Side-chain replacements in a minibinder against a helix-turn-helix protein

The target was a helix-turn-helix domain-containing protein from Hyphomicrobiales, possibly just one domain of it. The site was a mostly helical surface mixing arginines, acidic residues and a few hydrophobic side chains. Every structure and binding effect here was computed, not measured.

Target sequence: MKPVPMLPDEIIRIKEAAFRAGVCVRTIRRWNQVHAIGRQSGAGAPLQISAIALEMVMEGDIAALERLRLNDRMHPDVRRYIDRVGVPL

Starting binder, 70 residues: SMTAYQLYTEVRREVRARRAREAGSPEAVAAPQADDEFLKRLYRVARENPDMTEEDFRRTAEEVRREVRQ

Modelled complex:
Amino acid sequence: MKPVPMLPDEIIRIKEAAFRAGVCVRTIRRWNQVHAIGRQSGAGAPLQISAIALEMVMEGDIAALERLRLNDRMHPDVRRYIDRVGVPL
Amino acid sequence: SMTAYQLYTEVRREVRARRAREAGSPEAVAAPQADDEFLKRLYRVARENPDMTEEDFRRTAEEVRREVRQ
Repeated sequence: MKPVPMLPDEIIRIKEAAFRAGVCVRTIRRWNQVHAIGRQSGAGAPLQISAIALEMVMEGDIAALERLRLNDRMHPDVRRYIDRVGVPL
Repeated sequence: SMTAYQLYTEVRREVRARRAREAGSPEAVAAPQADDEFLKRLYRVARENPDMTEEDFRRTAEEVRREVRQ
């Protein structure tokens, strides 16, 4: 599965993702395995997670997540999450 | 005790549950823009105030709800 595209301002690390979601790091890793909400430049590199995709996963909005994966950031169903997280389009 | 983000998540779920009940209505008068604005502001509150108490968060949420509905 292709990782969601992400811009610098929406990238968070796994501990911040766990903190925002109110779950343990293991749960964030599981969500990444299922939905590819993060990316990693290589083994040992920090996992970079999309704060936008994280909010979509917590809402269970897989349709919006797939639009984000296609980089369809202007679609209203995606923009509502971008606006919520408070990052540039 | 819950963090501000956990409290935000709880409120988001309450909004979702309310919308689900109302979606079965012929007059599904969604105020989806109002709900989105409410959740947007509340997300920001949680992000900026991670240590806020539940009492203060709930009071702030009610204030934001009133502002958005005007």

On the binder's first helix, Tyr5 lay against target Phe19 and Arg20, Tyr8 hydrogen-bonded to target Glu55 and Arg84, and Arg12 and Arg16 reached target Glu59. On its second helix, Asp36, Leu39, Lys40 and Tyr43 gathered around target Arg84. Each mutant was built on and compared with the best binder so far, called the reference.

The first mutant changed tyrosine 5 to tryptophan, glutamate 10 to alanine and alanine 20 to glutamate. Carrying these, the binder was predicted to attach far more firmly, and it became the reference. Trp5 still rested on target Phe19 and Arg20 but lacked tyrosine's hydrogen bond to Arg20, and binder Thr3 left Phe19. Binder positions 10 and 20 made no lasting target contact. The larger ring or alanine's preference for helices may have helped, but neither was tested alone.

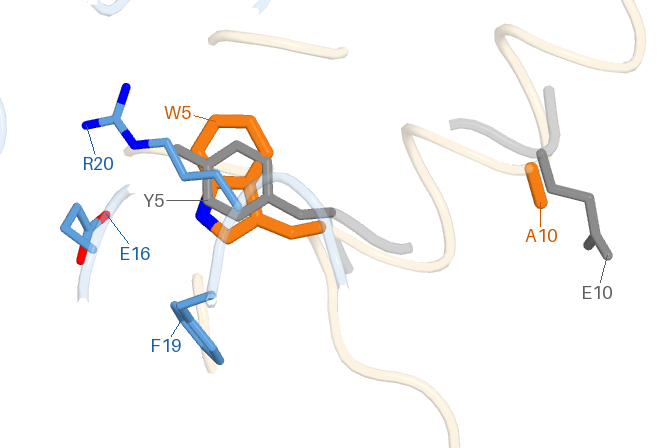
Tyrosine 5 to tryptophan and glutamate 10 to alanine, old side chains gray and new ones orange, with target Glu16, Phe19 and Arg20 in blue. The close-ups each come from a single predicted structure, whose polar contacts are dashed; the discussion ignores those that don't recur across predictions.

The thing to know about arginine 69 to tyrosine is that it strengthened the modelled interaction. Neither side chain engaged the target from this spot on the third helix, so the contacts did not explain the gain. The replacement was kept.

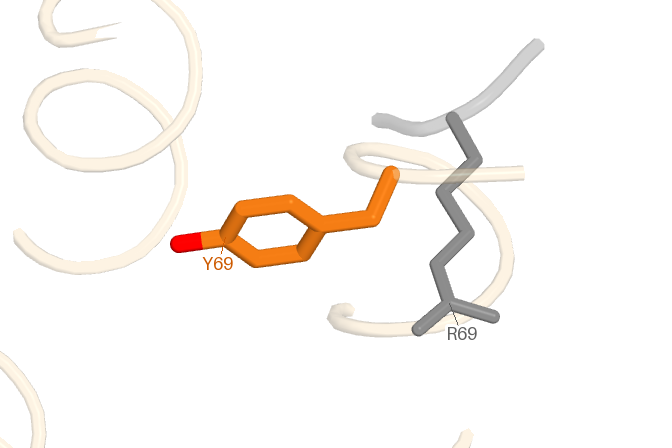
Arginine 69 to tyrosine, with no target residue near enough to draw.

When introduced next, leucine 39 to tryptophan severely impaired predicted binding and was dropped. Both residues leaned on target Arg84, but with tryptophan present, binder Tyr8 lost its hydrogen bond to that arginine and binder Asp36 lost its salt bridge to it. The bulky ring probably disturbed this network, and new contacts from the first helix did not compensate.

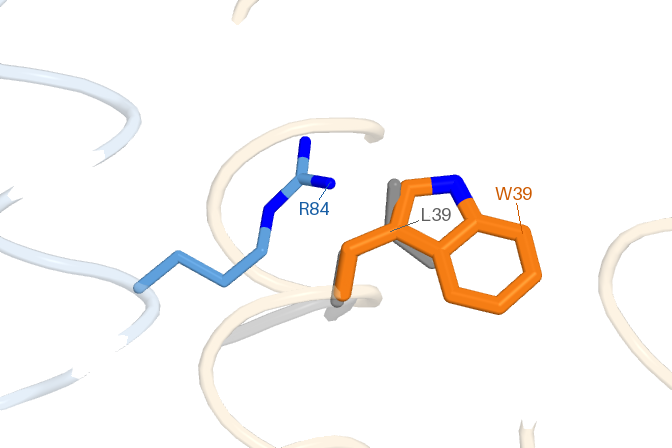
Leucine 39 to tryptophan beside target Arg84.

For tryptophan 5 to lysine, tyrosine 43 to glutamate and proline 50 to isoleucine, the computed verdict was strongly detrimental. No reliable bound arrangement emerged, and the reference stood. The mutant had given up two aromatic rings that touched target Arg20, and lysine might have been repelled by that arginine, but the effects could not be separated.

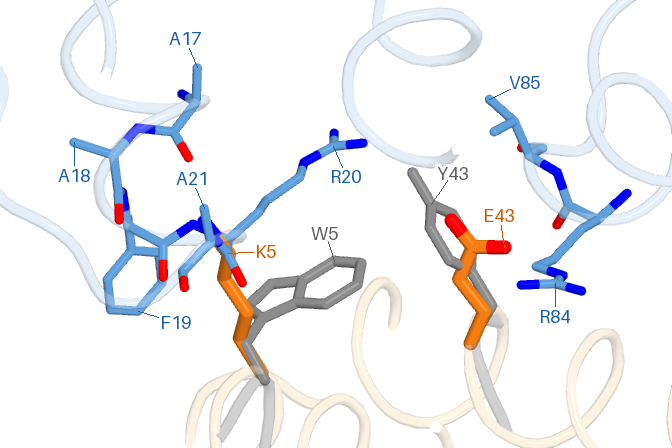
Tyrosine 43 to glutamate and tryptophan 5 to lysine on the reference pose, with target residues including Phe19, Arg20 and Arg84.

Changing tyrosine 43 to isoleucine alone gave a steep decline in expected binding. Tyrosine had hydrogen-bonded to target Arg20 and nestled against target Glu55, Arg84 and Val85, whereas isoleucine reached only Arg84. Binder Tyr8 and Arg16 also lost polar links to the target. Hydrophobicity without tyrosine's reach and hydroxyl was apparently insufficient, and tyrosine stayed.

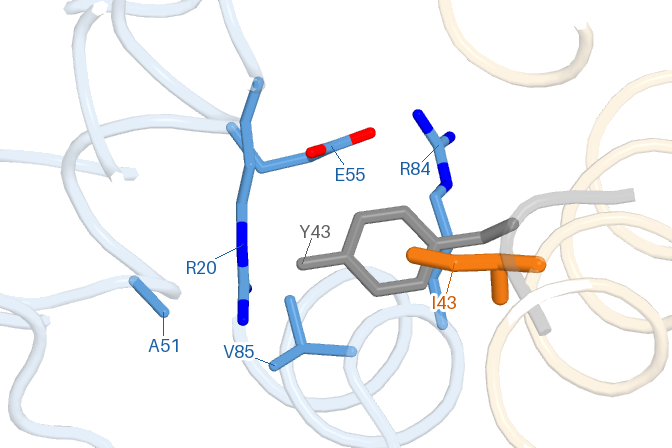
Tyrosine 43 to isoleucine among target Arg20, Ala51, Glu55, Arg84 and Val85.

With tyrosine 43 to aspartate, the binder was predicted to be far looser than the reference and was discarded. It could not be placed on the target with confidence. An acid might seem suited to target Arg20 and Arg84, but aspartate was probably too short to replace the ring's packing, and target Glu55 could have repelled it.

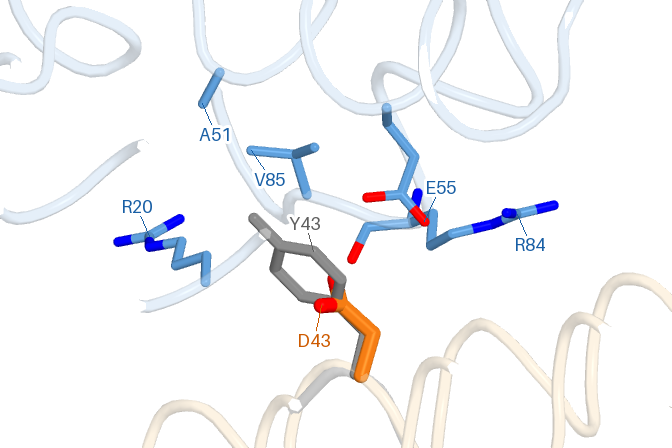
Tyrosine 43 to aspartate on the reference pose, with target Arg20, Glu55, Arg84 and Val85.

Carrying threonine 9 to methionine, aspartate 36 to tryptophan and tyrosine 43 to glutamine, the binder was expected to hold far less firmly. No convincing complex formed, and nothing was kept. Thr9 had only grazed the target, so the likelier costs were the missing Tyr43 ring and the loss of Asp36's salt bridges to target Arg80 and Arg84.

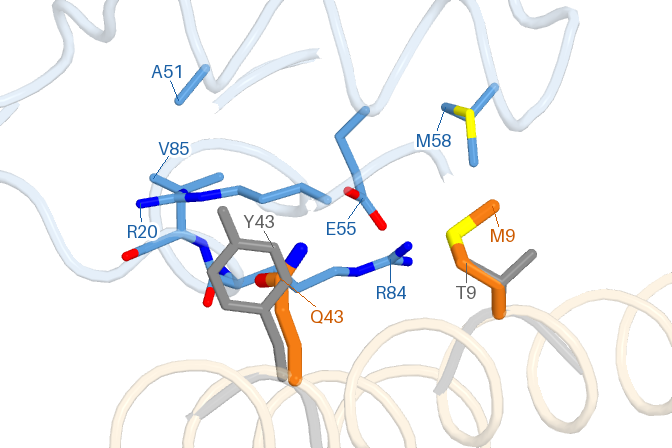
Tyrosine 43 to glutamine and threonine 9 to methionine on the reference pose, with target Arg20, Glu55, Met58 and Arg84.

Together, tryptophan 5 to tyrosine, proline 32 to glutamine and the binder's glutamate 55 to alanine left the predicted interaction about the same, so the reference remained. Tyr5 regained its hydrogen bond to target Arg20, Gln32 brushed target Arg80, and binder position 55 stayed out of contact. Binder Arg47 also came near the like-charged target Arg20. Either ring seemed acceptable at position 5, a reason not to credit the first mutant's gain to tryptophan alone.

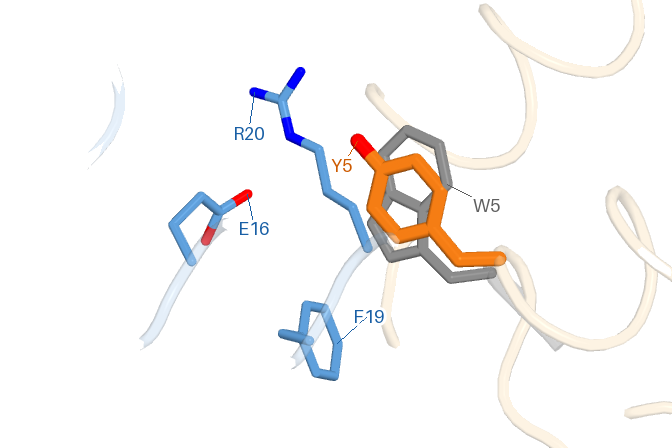
Tryptophan 5 to tyrosine near target Glu16, Phe19 and Arg20.

Introduced as a pair, tryptophan 5 to phenylalanine and aspartate 36 to threonine greatly impaired modelled binding and were set aside. The binder's placement became uncertain. Phenylalanine still offered a ring for target Phe19, while threonine had no charge for target Arg80 and Arg84. That made position 36 the stronger suspect, though the smaller ring may have contributed.

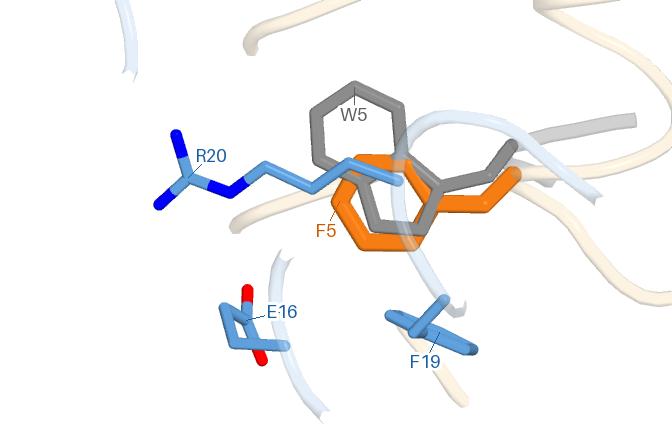
Tryptophan 5 to phenylalanine near target Glu16, Phe19 and Arg20.

On arginine 12 to methionine with leucine 39 to tyrosine, the prediction was heavily unfavorable, and neither was retained. There was no dependable pose to inspect. Arg12 had lain along target Met58 and Glu59, bonding to the backbone of the first and pairing with the charge of the second. Methionine could make neither polar link, and tyrosine may have crowded target Arg84.

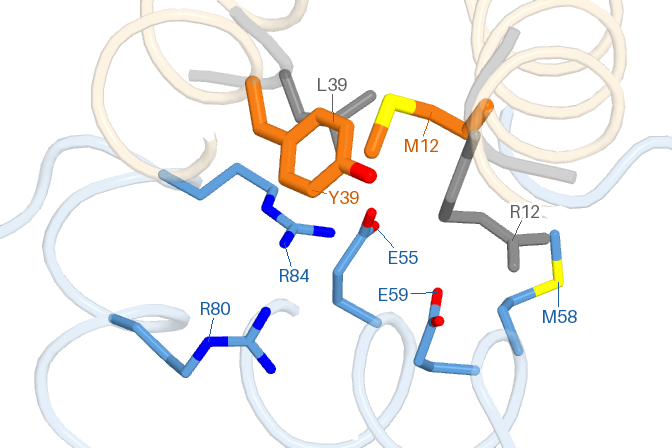
Arginine 12 to methionine and leucine 39 to tyrosine on the reference pose, with target Met58, Glu59 and Arg84.

Taking tyrosine 43 to glutamate by itself brought a large drop in predicted binding. The binder adopted a different pose, in which Glu43 had no stable partner on the target. Extra length therefore did not rescue an acid here, which again suggested that tyrosine's packing and hydrogen bond mattered more than charge. The reference was unchanged.

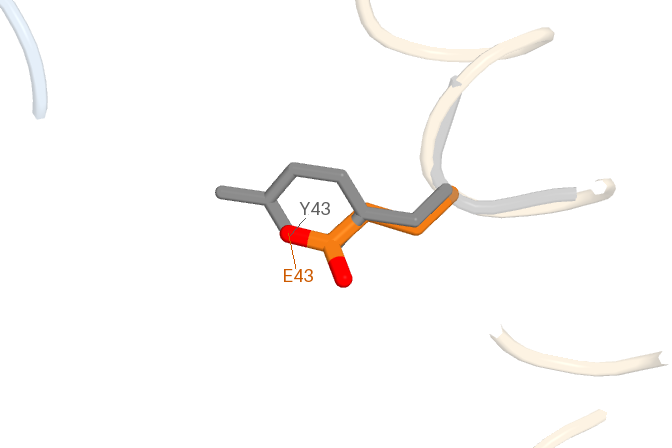
Tyrosine 43 to glutamate, with the old binder laid onto the new pose and no target residue within drawing range.

With threonine 9 to asparagine and threonine 60 to valine, the binder was computed to be tighter than the reference and took its place. Where Thr9 had skimmed target Arg20 and Met58, Asn9 hydrogen-bonded to the Arg20 backbone. That bond was a plausible source of the gain. Position 60 had no steady target contact before or after, although an effect of valine on the third helix could not be excluded.

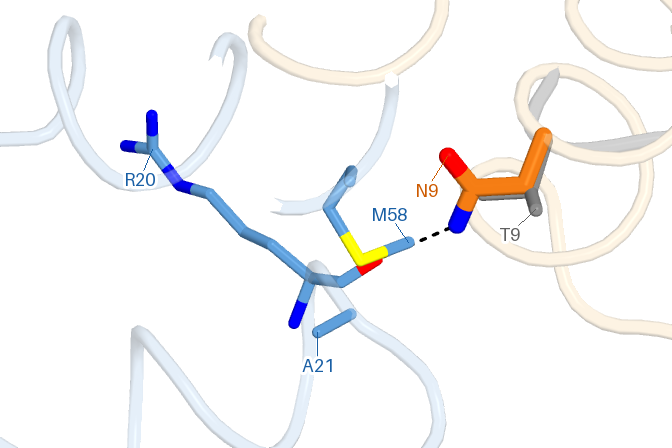
Threonine 9 to asparagine beside target Arg20, Ala21 and Met58.

Bearing asparagine 9 to leucine, aspartate 36 to leucine and arginine 47 to asparagine, the binder was predicted to attach much more weakly and was not pursued. No trustworthy complex was found. The leucines could supply neither the bond to the target's Arg20 backbone nor the salt bridges to its Arg80 and Arg84. Asn47 may also have been too short for arginine's bond to the target's Val85 backbone.

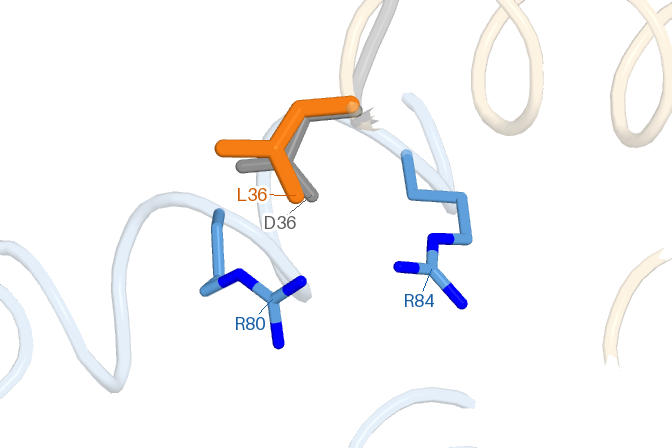
Aspartate 36 to leucine on the reference pose, with target Arg80 and Arg84.

The main point about arginine 12 to glutamate is that it sharply weakened the computed interaction. The binder found no well-defined seat on the target. Reversing the charge presumably turned the salt bridge with target Glu59 into repulsion and removed the hydrogen bond to the target's Met58 backbone. Arginine stayed.

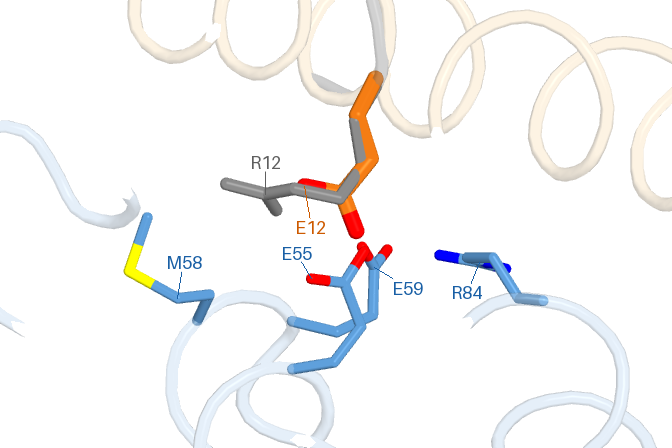
Arginine 12 to glutamate on the reference pose, with target Glu55, Met58, Glu59 and Arg84.

When combined, tryptophan 5 to tyrosine, tyrosine 8 to phenylalanine and arginine 12 to leucine badly impaired expected binding and were rejected. The bound geometry was unresolved. Tyr5 had been tolerated earlier, so suspicion fell on the other two. Phe8 lacked the hydroxyl that had bonded to target Glu55 and Arg84, and Leu12 offered no charge to target Glu59.

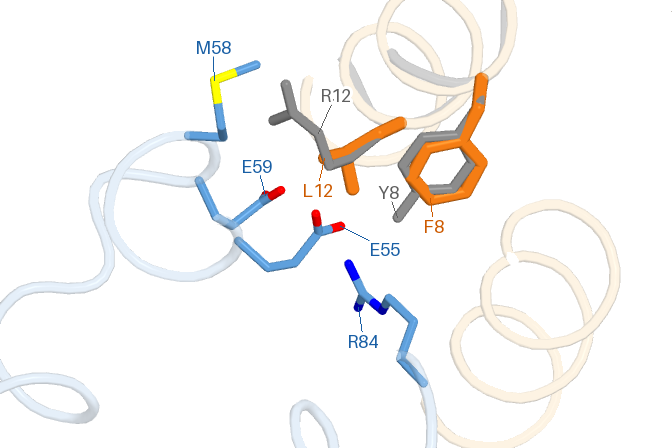
Arginine 12 to leucine and tyrosine 8 to phenylalanine on the reference pose, with target Glu55, Met58, Glu59 and Arg84.

For alanine 4 to proline with valine 29 to alanine, the predicted effect was negligible, and the reference was retained. Neither position held on to the target in either form. Proline often disrupts helices, but position 4 lay at the start of one, where it is usually accommodated, and position 29 was in a loop.

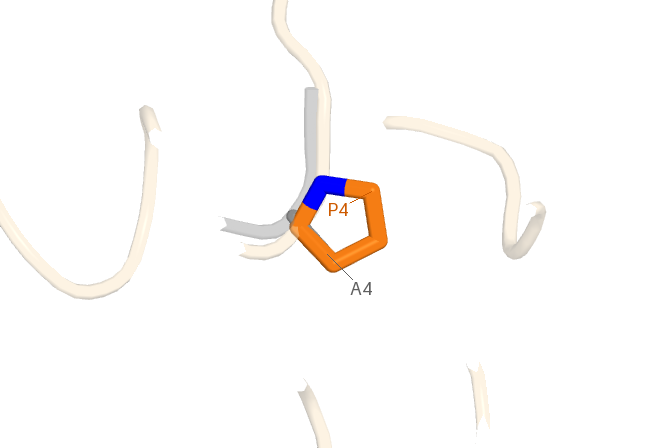
Alanine 4 to proline, with no target residue close enough to show.

Switching asparagine 9 to arginine produced a large fall in modelled binding, so asparagine stayed. Arg9 kept the bond to the target's Arg20 backbone and added packing against target Ala21. However, neighboring binder Arg12 lost its bond to the target's Met58 backbone and gained a salt bridge with target Glu55. A second long, positive side chain one turn away may have pushed Arg12 out of place.

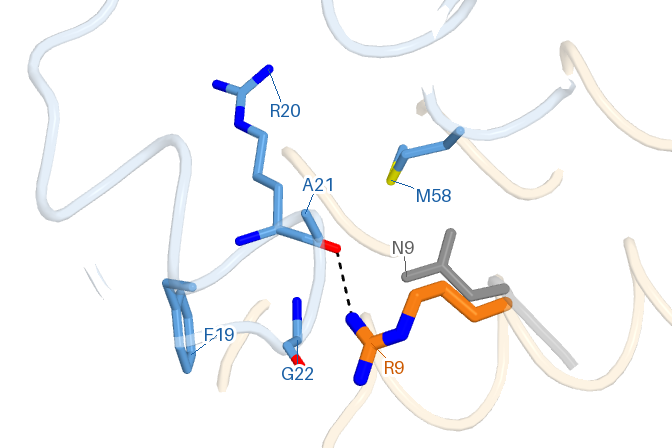
Asparagine 9 to arginine with target Phe19, Arg20, Ala21, Gly22 and Met58.

With arginine 12 to lysine, aspartate 36 to serine and lysine 40 to aspartate, the binder was predicted to be much looser than the reference and was not kept. No credible pose resulted. Lys12 preserved the charge but not arginine's hydrogen-bonding geometry, Ser36 could not form salt bridges, and Asp40 put an acid where lysine had rested on target Asp83 and Arg84. Any of these could have contributed.

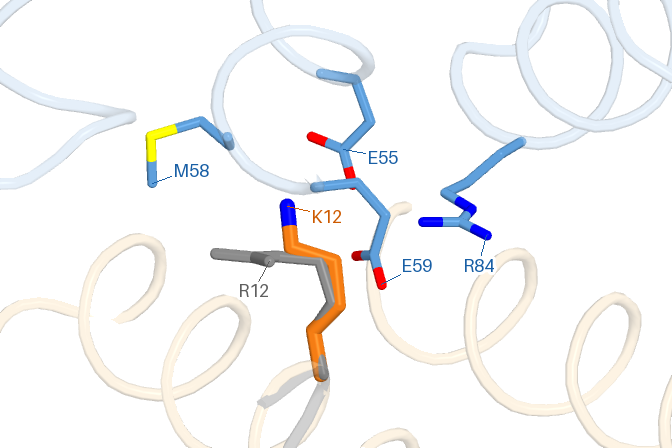
Arginine 12 to lysine on the reference pose, with target Glu55, Met58, Glu59 and Arg84.

The best design overall carried Trp5, Asn9, Ala10, Glu20, Val60 and Tyr69, and was predicted to bind far better than the starting binder.

Final sequence: SMTAWQLYNAVRREVRARREREAGSPEAVAAPQADDEFLKRLYRVARENPDMTEEDFRRVAEEVRREVYQ

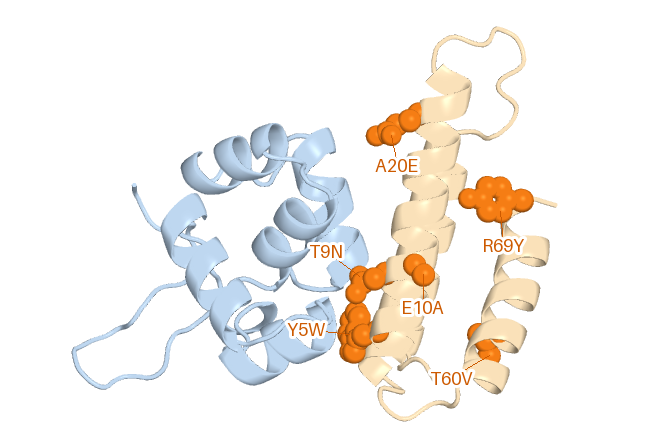
The final complex, with the target pale blue, the binder pale orange and side chains that differ from the start as orange spheres.

On the binder's first helix, the predictions favored tryptophan or tyrosine at position 5 against target Phe19 and Arg20, a compact hydrogen-bonding residue such as asparagine at 9, and arginine at 12 for target Met58 and Glu59. On the second helix, they favored tyrosine at 43 and a modest hydrophobic side chain such as leucine at 39. Binder Tyr8 and Asp36 completed the network around target Arg84, though they were only ever replaced in combinations, and binder Arg44 and Arg47 bonded to the target backbone at Asp83 and Val85.

The things to avoid, by these predictions, were an acid or isoleucine at binder position 43, a bulky ring at 39, arginine at 9, a reversed charge at 12 and probably the loss of the acid at 36. Offering an opposite charge or adding a contact was not enough when it cost the packing and hydrogen bonds already in place.